# Antibody mutants against a single-stranded DNA-binding protein

The target is single-stranded DNA-binding protein from *Anaerocolumna*: MNKAVLMGRLTRNPVVRVSTKGLPFAGFTLAVIRRIENNGEEETDYIKCITFDKQAEFAKKYIKQGSKILVVGRMQNYSYIGNNGQSILGLQIIVEEVEFAESKVR

The starting antibody Fv, numbered sequentially along each chain: VH: EVQLVESGGGVVQPGGSLRLSCAASGFISDYDPMSWIRQAPGKGLEWVSGILVFLNMIYYRDSVKGRFTISRDNSRKTLYLQMNSLRAEDTAVYYCARANPDDWFTFIAHYWGQGTTVTVSS VL: DIVMTQTPLSLPVTPGEPASISCRSNQDSDDSNSNQDVEWYLQKPGQSPRLLIYKTSDRYSGVPDRFSGSGAGTDFTLRISRVEAEDVGVYYCMQEGETSFTFGQGTKVDIK

Co-folded model of the target and the binder:
């Protein structure tokens, strides 16, 4: 089983792309706050998310920097070569479901 | 150390074909955005094509669409640009570029090769 | 397609003084929530281009802190707080849209 459930705010507007076959993609980073019981301090996790198809169209149209959303998806590794030629391993969430996590002011 | 080495440039008549190669250090993963960028003599930079295999993202500038094909070899070591129906205005130095996939939807050119020269003349 | 307009196209500078290059996108697209960032590249004489700034304001590894980027929407600026002789070359901005990727015309920076 590989499932992640996250609630957080977008750090920037989504990056939107359309594949050569017309499939929409949208990527964004969620700021997910971890509660720290000591002194009320908070730490933030920055989680990369990717959306496809209907979820990408939703992201393009409705979510933007600061939007608070709930994401359900799966974790996926990726890797790349850093400046010194080393392999760097990253993690991202392949989004399966997305919805607003708060009511917008109308 | 990240290195990109282009090859396959040369002199060709209009209407001819060339295939450019870019040998990447390590291999080109499905998550590595790669692109071709060109510079005509005395002119500025011009983005030509990009590929990100994971998302089936393949893009071309309009002036090369249908004539150029970007691809990666089966062994994941080499990026190609197949250039057909070449025109005088395609004369340029062609650079291979590679992005870090921190924001892996983007074609930010973090790494550049030294370039290979394509000359299209009679 | 995105059109990126750089000004000035030629920028004579005196070492020790500040310099500024503007880049303006004319894209008035339906990308209201799309990424609007730009990158800045420097091509020194006889060399391949190199990344200076990405995501509008982030300095790439090894880029001196005298370089800074700013901007939003359609207007972006590269600043050099104190120009050095090694900063000579052609500077390019670049923006990515949904399906198009465009460099500015370049700004040639020379010593006066």
């Amino acid at each position: 089983m590989n499932k992640a459930v996250l609630m957080g705010r977008l750090t920037r507007n989504p990056v939107v792309r359309v594949s050569t076959k017309g499939l929409p993609f949208a990527g964004f980073t969620l700021a997910v706050i971890r509660r720290i019981e000591n002194n009320g301090e908070e730490e933030t996790d920055y989680i990369k998310c990717i959306t496809f198809d209907k979820q990408a169209e939703f992201a393009k149209k409705y979510i933007k920097q600061g939007s608070k959303i709930l994401v359900v998806g799966r974790m996926q590794n990726y890797s790349y070569i850093g400046n010194n030629g080393q392999s760097i391993l990253g993690l991202q969430i392949i989004v399966e479901e997305v919805e607003f996590a708060e009511s917008k002011v109308r | 150390e990240v290195q990109l080495v282009e090859s396959g440039g040369g002199v060709v008549q209009p209407g001819g074909s060339l295939r450019l190669s870019c040998a990447a250090s390590g291999f080109i993963s499905d998550y590595d955005p790669m692109s071709w960028i060109r510079q005509a003599p005395g002119k500025g930079l011009e983005w030509v094509s990009g590929i990100l295999v994971f998302l089936n993202m393949i893009y071309y500038r309009d002036s090369v669409k249908g004539r150029f094909t970007i691809s990666r070899d089966n062994s994941r070591k080499t990026l190609y640009l197949q250039m057909n129906s070449l025109r005088a205005e395609d004369t340029a130095v062609y650079y291979c570029a590679r992005a870090n996939p921190d924001d892996w939807f983007t074609f930010i050119a973090h790494y550049w090769g030294q370039g290979t020269t394509v000359t299209v003349s009679s | 397609d995105i059109v990126m307009t750089q000004t000035p196209l030629s920028l004579p500078v005196t070492p020790g003084e500040p310099a500024s290059i503007s880049c303006r996108s004319n894209q008035d697209s339906d990308d209201s929530n799309s990424n609007q960032d730009v990158e800045w590249y420097l091509q020194k004489p006889g060399q391949s281009p190199r990344l200076l700034i990405y995501k509008t304001s982030d300095r790439y590894s090894g880029v001196p802190d005298r370089f800074s980027g700013s901007g939003a929407g359609t207007d972006f600026t590269l600043r050099i707080s104190r120009v050095e002789a090694e900063d000579v070359g052609v500077y390019y901005c670049m923006q990515e849209g949904e399906t198009s990727f465009t460099f500015g015309q370049g700004t040639k920076v020379d010593i006066k």

All structures and changes in binding described here are computed predictions, and none has been confirmed by measurement.

## Mutant 1

Problem: Heavy-chain S29 grazes target S79 and F54 contacts target Q76, while light-chain D37 forms a salt bridge with target R12 and S61 skims target N83. What do heavy-chain S29N/F54W and light-chain D37R/S61D do together?

Solution: Predicted binding is reduced, so the starting design stays. Heavy-chain N29 hydrogen-bonds to target S79 and W54 meets target I50, but the salt bridge disappears. Reversing the charge near target R12 probably outweighs those gains.

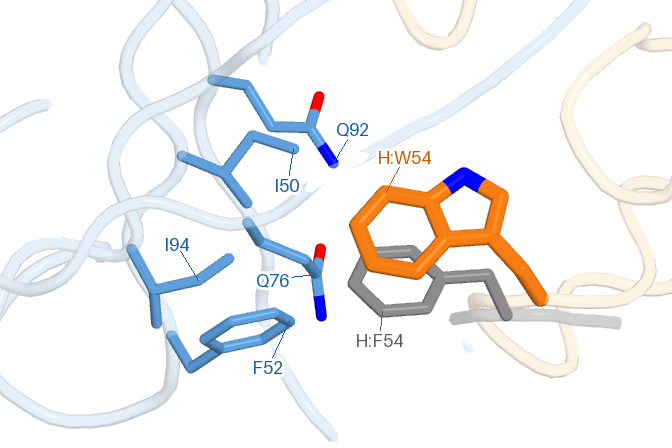
Heavy-chain F54W near target I50, F52 and Q76, with the old side chain gray, the new one orange and target residues blue. The close-ups each come from a single predicted structure, whose polar contacts are dashed; the text counts only contacts that most of the models share.

## Mutant 2

Problem: Heavy-chain L55, M57 and F105 cover a hydrophobic target patch including V15, F25, I50 and F52, and light-chain S34 brushes target N13, P14 and V16. How does heavy-chain L55R/M57V/F105P with light-chain S34Q fare?

Solution: Predicted binding is improved, and this becomes the best design so far. Heavy-chain R55 pairs with target D53, and P105 nestles against target V15, R17 and F25, keeping a backbone hydrogen bond to R17. Proline may stiffen CDR-H3 usefully, though no mutation is tested alone.

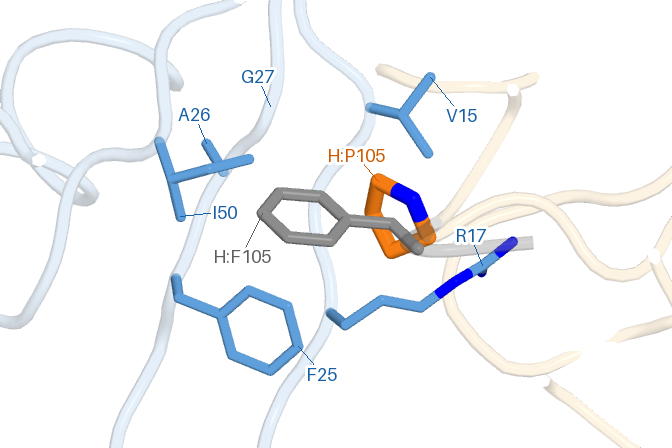
Heavy-chain F105P beside target V15, R17, F25 and I50.

## Mutant 3

Problem: Heavy-chain P105 rests on target V15, R17 and F25, and heavy-chain Y111 hydrogen-bonds to target N83. What follows from P105S/Y111D?

Solution: The mutant is far less likely to bind, by the model, and is dropped. No reliable complex emerges, perhaps because small polar residues replace both rings.

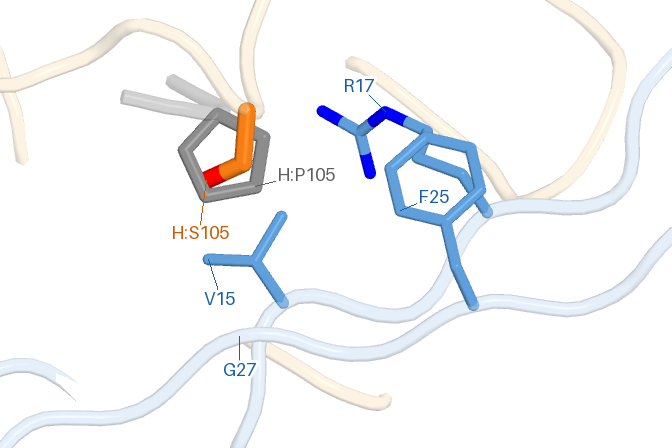
Heavy-chain P105S with target V15, R17 and F25.

## Mutant 4

Problem: Heavy-chain D103 only grazes target K48, while P105 sits on the hydrophobic patch. What about heavy-chain D103Q/P105T?

Solution: The pair is computed to be unfavorable and is discarded. Threonine keeps the backbone bond to target R17 but leaves V15, and heavy-chain D102 loses target Y80. The loop may need proline to hold its shape.

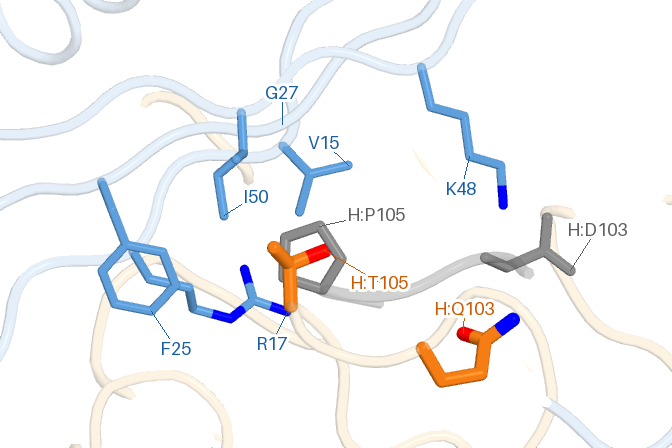
Heavy-chain D103Q/P105T near target R17, F25 and K48.

## Mutant 5

Problem: Heavy-chain R55 contacts target F25, F52 and D53, and heavy-chain D102 hydrogen-bonds to target K48 and Y80. How does R55M/D102E compare?

Solution: Predicted binding is essentially unchanged, so neither mutation is kept. Heavy-chain M55 still touches both target phenylalanines, and E102 still touches target Y80. The lost salt bridge and hydrogen bonds appear dispensable here.

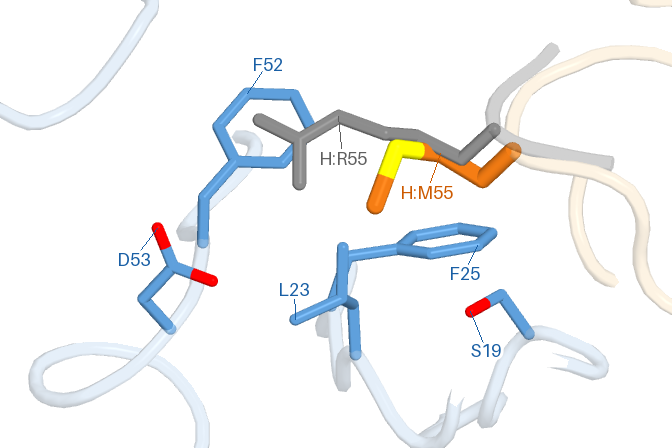
Heavy-chain R55M beside target F25, F52 and D53.

## Mutant 6

Problem: Heavy-chain F27 leans on target I81, and heavy-chain F107 on target R17. What is the effect of F27V/F107Q?

Solution: Predicted binding is greatly reduced, and the mutant is rejected. The model finds no convincing arrangement; either aromatic ring might support its own loop as well as touching the target.

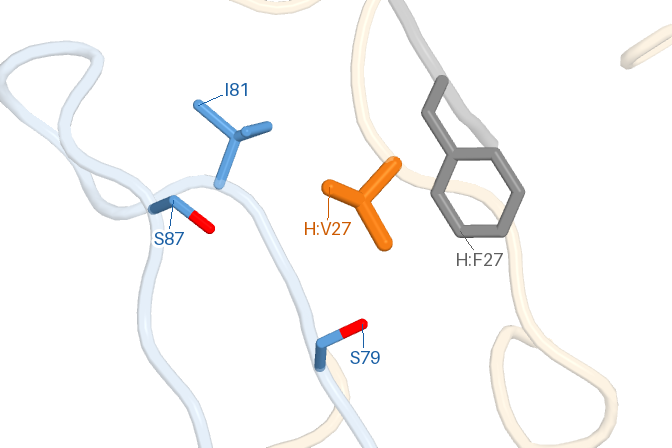
Heavy-chain F27V near target S79 and I81.

## Mutant 7

Problem: Heavy-chain S29 skims target S79, while heavy-chain Y59 contacts target R17 and hydrogen-bonds to the V18 backbone. What does S29K/Y59I do?

Solution: This mutant is more likely to bind, by the model, and becomes the best design so far. Heavy-chain K29 remains peripheral, I59 meets target F25, and I58 gains a backbone hydrogen bond with target T20. The smaller hydrophobic residue at 59 may let CDR-H2 settle closer, although K29 could contribute.

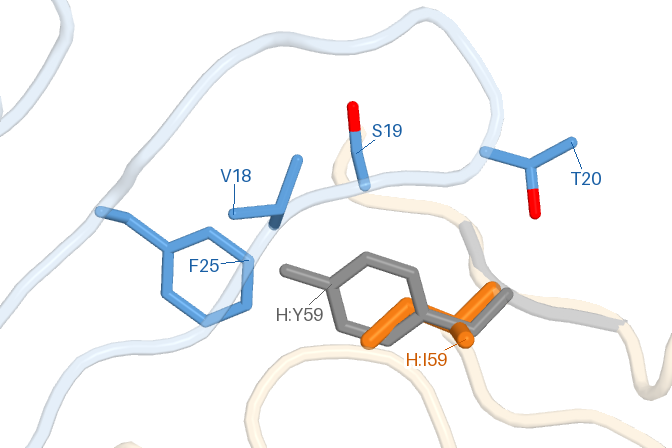
Heavy-chain Y59I near target V18, T20 and F25, with the old binder overlaid on the new pose.

## Mutant 8

Problem: Heavy-chain R55 contacts target F52 and D53, and light-chain Y60 touches and hydrogen-bonds to target N83. What happens with heavy-chain R55Y and light-chain Y60K?

Solution: Predicted binding stays about level, and the best design so far stands. The binder shifts, with heavy-chain Y55 spreading over target S19, L23, F25 and F52, while light-chain K60 makes no lasting contact. Gains and losses may cancel.

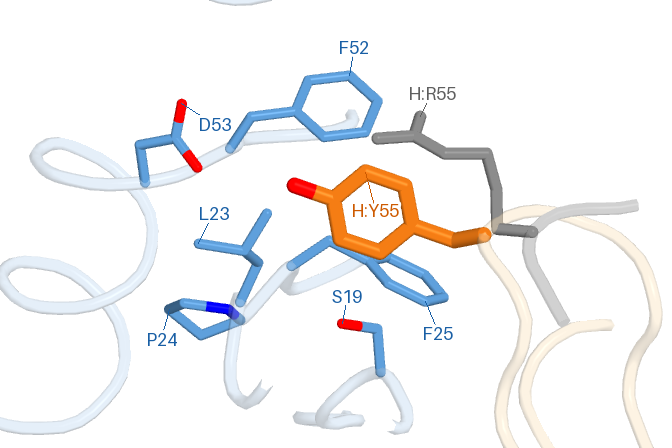
Heavy-chain R55Y among target L23, F25, F52 and D53, with the old binder overlaid on the new pose.

## Mutant 9

Problem: Heavy-chain I59 lies against target F25, and light-chain D37 pairs with target R12. How does heavy-chain I59Y with light-chain D37S fare?

Solution: The combination is computed to be strongly unfavorable and is dropped. No dependable complex is predicted. Earlier designs accommodate tyrosine at 59, so the missing aspartate is the likelier cause.

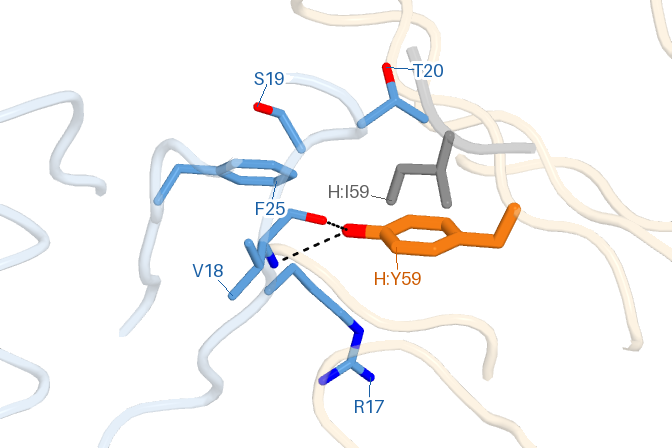
Heavy-chain I59Y near target R17, V18 and F25.

## Mutant 10

Problem: Heavy-chain R55 contacts target F52 and D53, and P105 touches target V15, R17, F25 and G27. What if heavy-chain R55L/P105F restores the starting residues?

Solution: Predicted binding is reduced, so the reversal is not kept. Both residues reach target I50, but heavy-chain F54 loses target F52 and I94. Since position 55 tolerates other replacements, losing proline probably matters more.

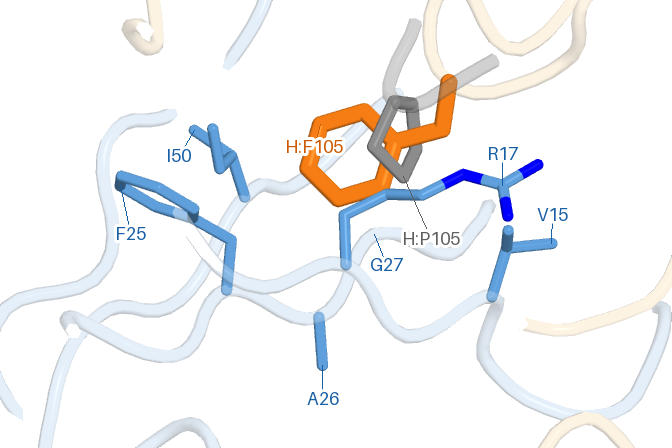
Heavy-chain P105F against target V15, F25 and I50.

## Mutant 11

Problem: Heavy-chain P105 occupies the patch around target F25, and light-chain D37 pairs with target R12. What do heavy-chain P105I and light-chain D37W do?

Solution: The mutant is much less likely to bind, by the model, and is discarded. Heavy-chain I105 stays on the patch but loses target R17, while light-chain W37 trades the salt bridge for contact with target V15. Hydrophobic bulk apparently cannot replace the proline and the charge together.

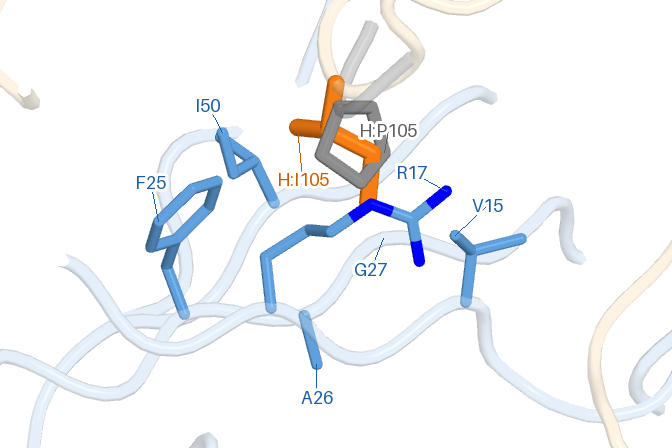
Heavy-chain P105I with target V15, R17 and F25.

## Mutant 12

Problem: Heavy-chain R55 contacts target F52 and D53, and light-chain Y60 hydrogen-bonds to target N83. How does heavy-chain R55S with light-chain Y60L compare?

Solution: Predicted binding is roughly unchanged, and neither mutation is adopted. The serine scarcely reaches target F52, and the leucine touches target N83 without a hydrogen bond. Both positions seem permissive.

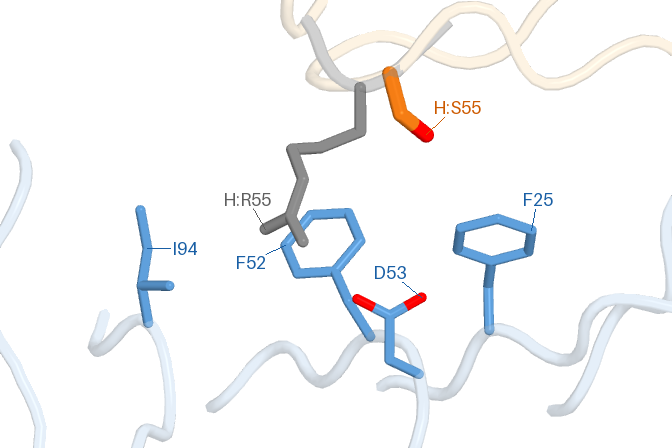
Heavy-chain R55S near target F52 and D53.

## Mutant 13

Problem: Heavy-chain I59 contacts target F25, and light-chain N33 hydrogen-bonds to the backbone of target V16. What follows from heavy-chain I59K and light-chain N33F?

Solution: Predicted binding is sharply reduced, and the mutant is rejected. No credible complex forms, possibly because lysine brings charge to a hydrophobic site while phenylalanine cannot supply asparagine's side-chain hydrogen bond.

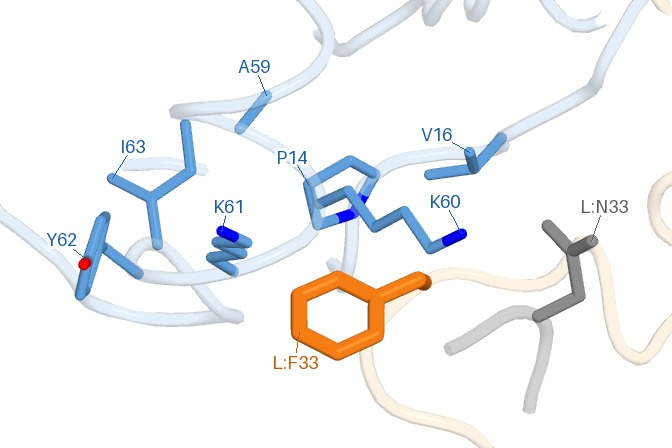
Light-chain N33F near target P14, V16 and K60, with the mutant overlaid on the earlier design's pose.

## Mutant 14

Problem: Heavy-chain R55 contacts target F52 and D53, and P101 target K48, Y78 and Y80. Light-chain N33 touches target V16, and E98 spans target V16, V18 and K60. What about heavy-chain R55M/P101F with light-chain N33R/E98F?

Solution: The set is computed to be highly unfavorable and is dropped. Without a trustworthy structure the cause is unclear, though R55M is tolerated in mutant 5, which points toward the other mutations.

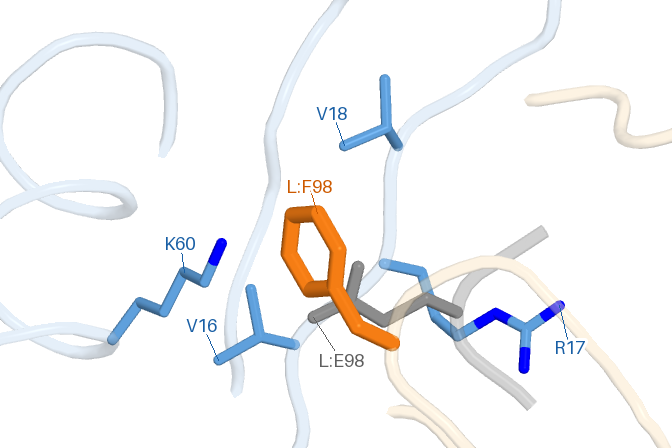
Light-chain E98F beside target V16, V18 and K60.

## Mutant 15

Problem: Neither heavy-chain L52 nor light-chain Q36 makes lasting contact with the target. What do heavy-chain L52I and light-chain Q36N do?

Solution: Predicted binding is improved, giving a new best design so far. Heavy-chain I52 reaches target F25 and I59 gains target V18, while light-chain N36 stays out of contact. Isoleucine's branching may fit better against F25, but an indirect effect of N36 is possible.

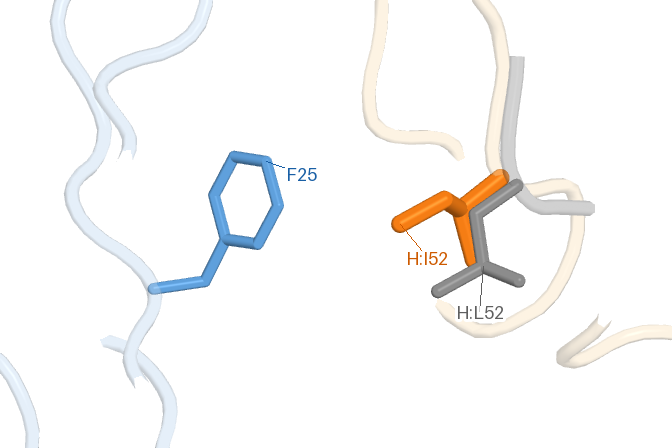
Heavy-chain L52I beside target F25.

## Mutant 16

Problem: Light-chain Y60 touches target N83, while light-chain E98 forms a salt bridge with target K60 and a backbone hydrogen bond with target V18. How does Y60H/E98I fare?

Solution: It is less likely to bind, by the model, and is not kept. The histidine leaves target N83, and the isoleucine loses target K60 and V18. Light-chain position 60 tolerates other residues, so losing glutamate is the more plausible cause.

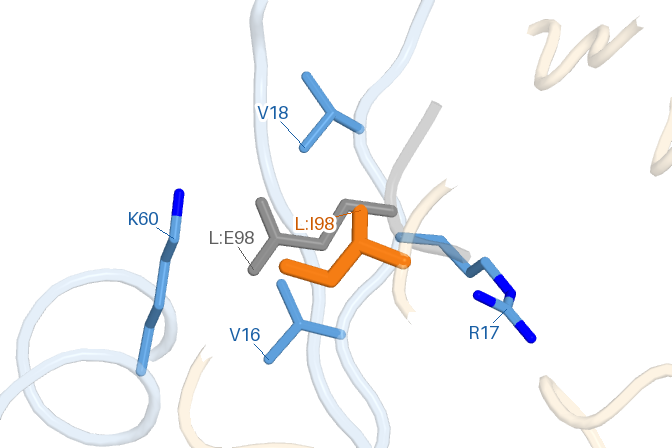
Light-chain E98I near target V16, V18 and K60.

## Mutant 17

Problem: Heavy-chain P101 lies against target Y78 and Y80, and light-chain N35 contacts target R12 and hydrogen-bonds to the N13 backbone. What is the effect of heavy-chain P101L with light-chain N35H?

Solution: Predicted binding is greatly reduced, and the mutant is discarded. Light-chain H35 bonds to target R12 but loses N13. Heavy-chain L101 retains only target Y78, and D102 loses its bonds to both target tyrosines, suggesting that proline positions this part of CDR-H3.

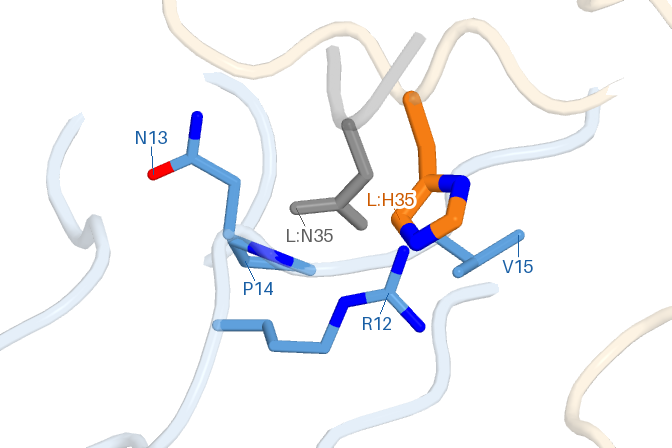
Light-chain N35H beside target R12 and N13.

## What the predictions favor

The overall best is mutant 15, which is far more likely to bind than the starting design, by the model. It carries heavy-chain S29K/L52I/L55R/M57V/Y59I/F105P and light-chain S34Q/Q36N.

Its sequence: VH: EVQLVESGGGVVQPGGSLRLSCAASGFIKDYDPMSWIRQAPGKGLEWVSGIIVFRNVIIYRDSVKGRFTISRDNSRKTLYLQMNSLRAEDTAVYYCARANPDDWPTFIAHYWGQGTTVTVSS VL: DIVMTQTPLSLPVTPGEPASISCRSNQDSDDSNQNNDVEWYLQKPGQSPRLLIYKTSDRYSGVPDRFSGSGAGTDFTLRISRVEAEDVGVYYCMQEGETSFTFGQGTKVDIK

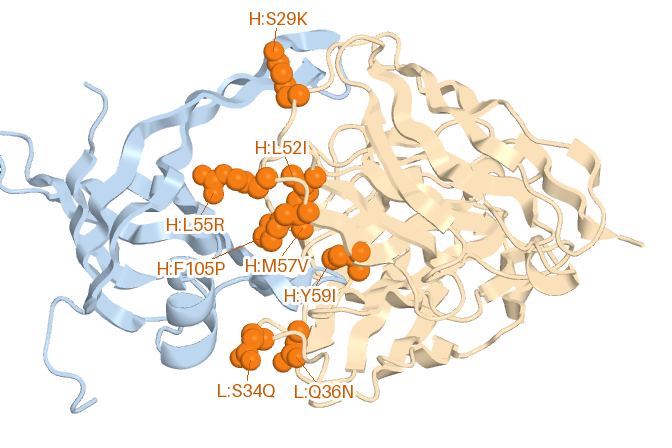
The final complex, with the target pale blue, the binder pale orange and side chains that differ from the start as orange spheres.

Because every mutant combines mutations, these preferences are inferences. The predictions favor hydrophobic cover around target F25: compact, branched residues at heavy-chain 52, 57 and 59, with W104 and P105 alongside. Heavy-chain F54 meets target F52 and I94, and P101 meets target Y78 and Y80.

The target's basic residues favor acidic light-chain partners: D37 for R12, E96 for R17 and E98 for K60. Small polar residues at light-chain 33 and 35 seem to suit the nearby target backbone. Heavy-chain 55 and light-chain 60 accept varied side chains.

The predictions argue against replacing either CDR-H3 proline, removing the charge at light-chain 37 or 98, putting lysine at heavy-chain 59, or stripping the rings from heavy-chain 27 and 107 together. Added bulk is not favored when it costs loop shape or a well-placed charge.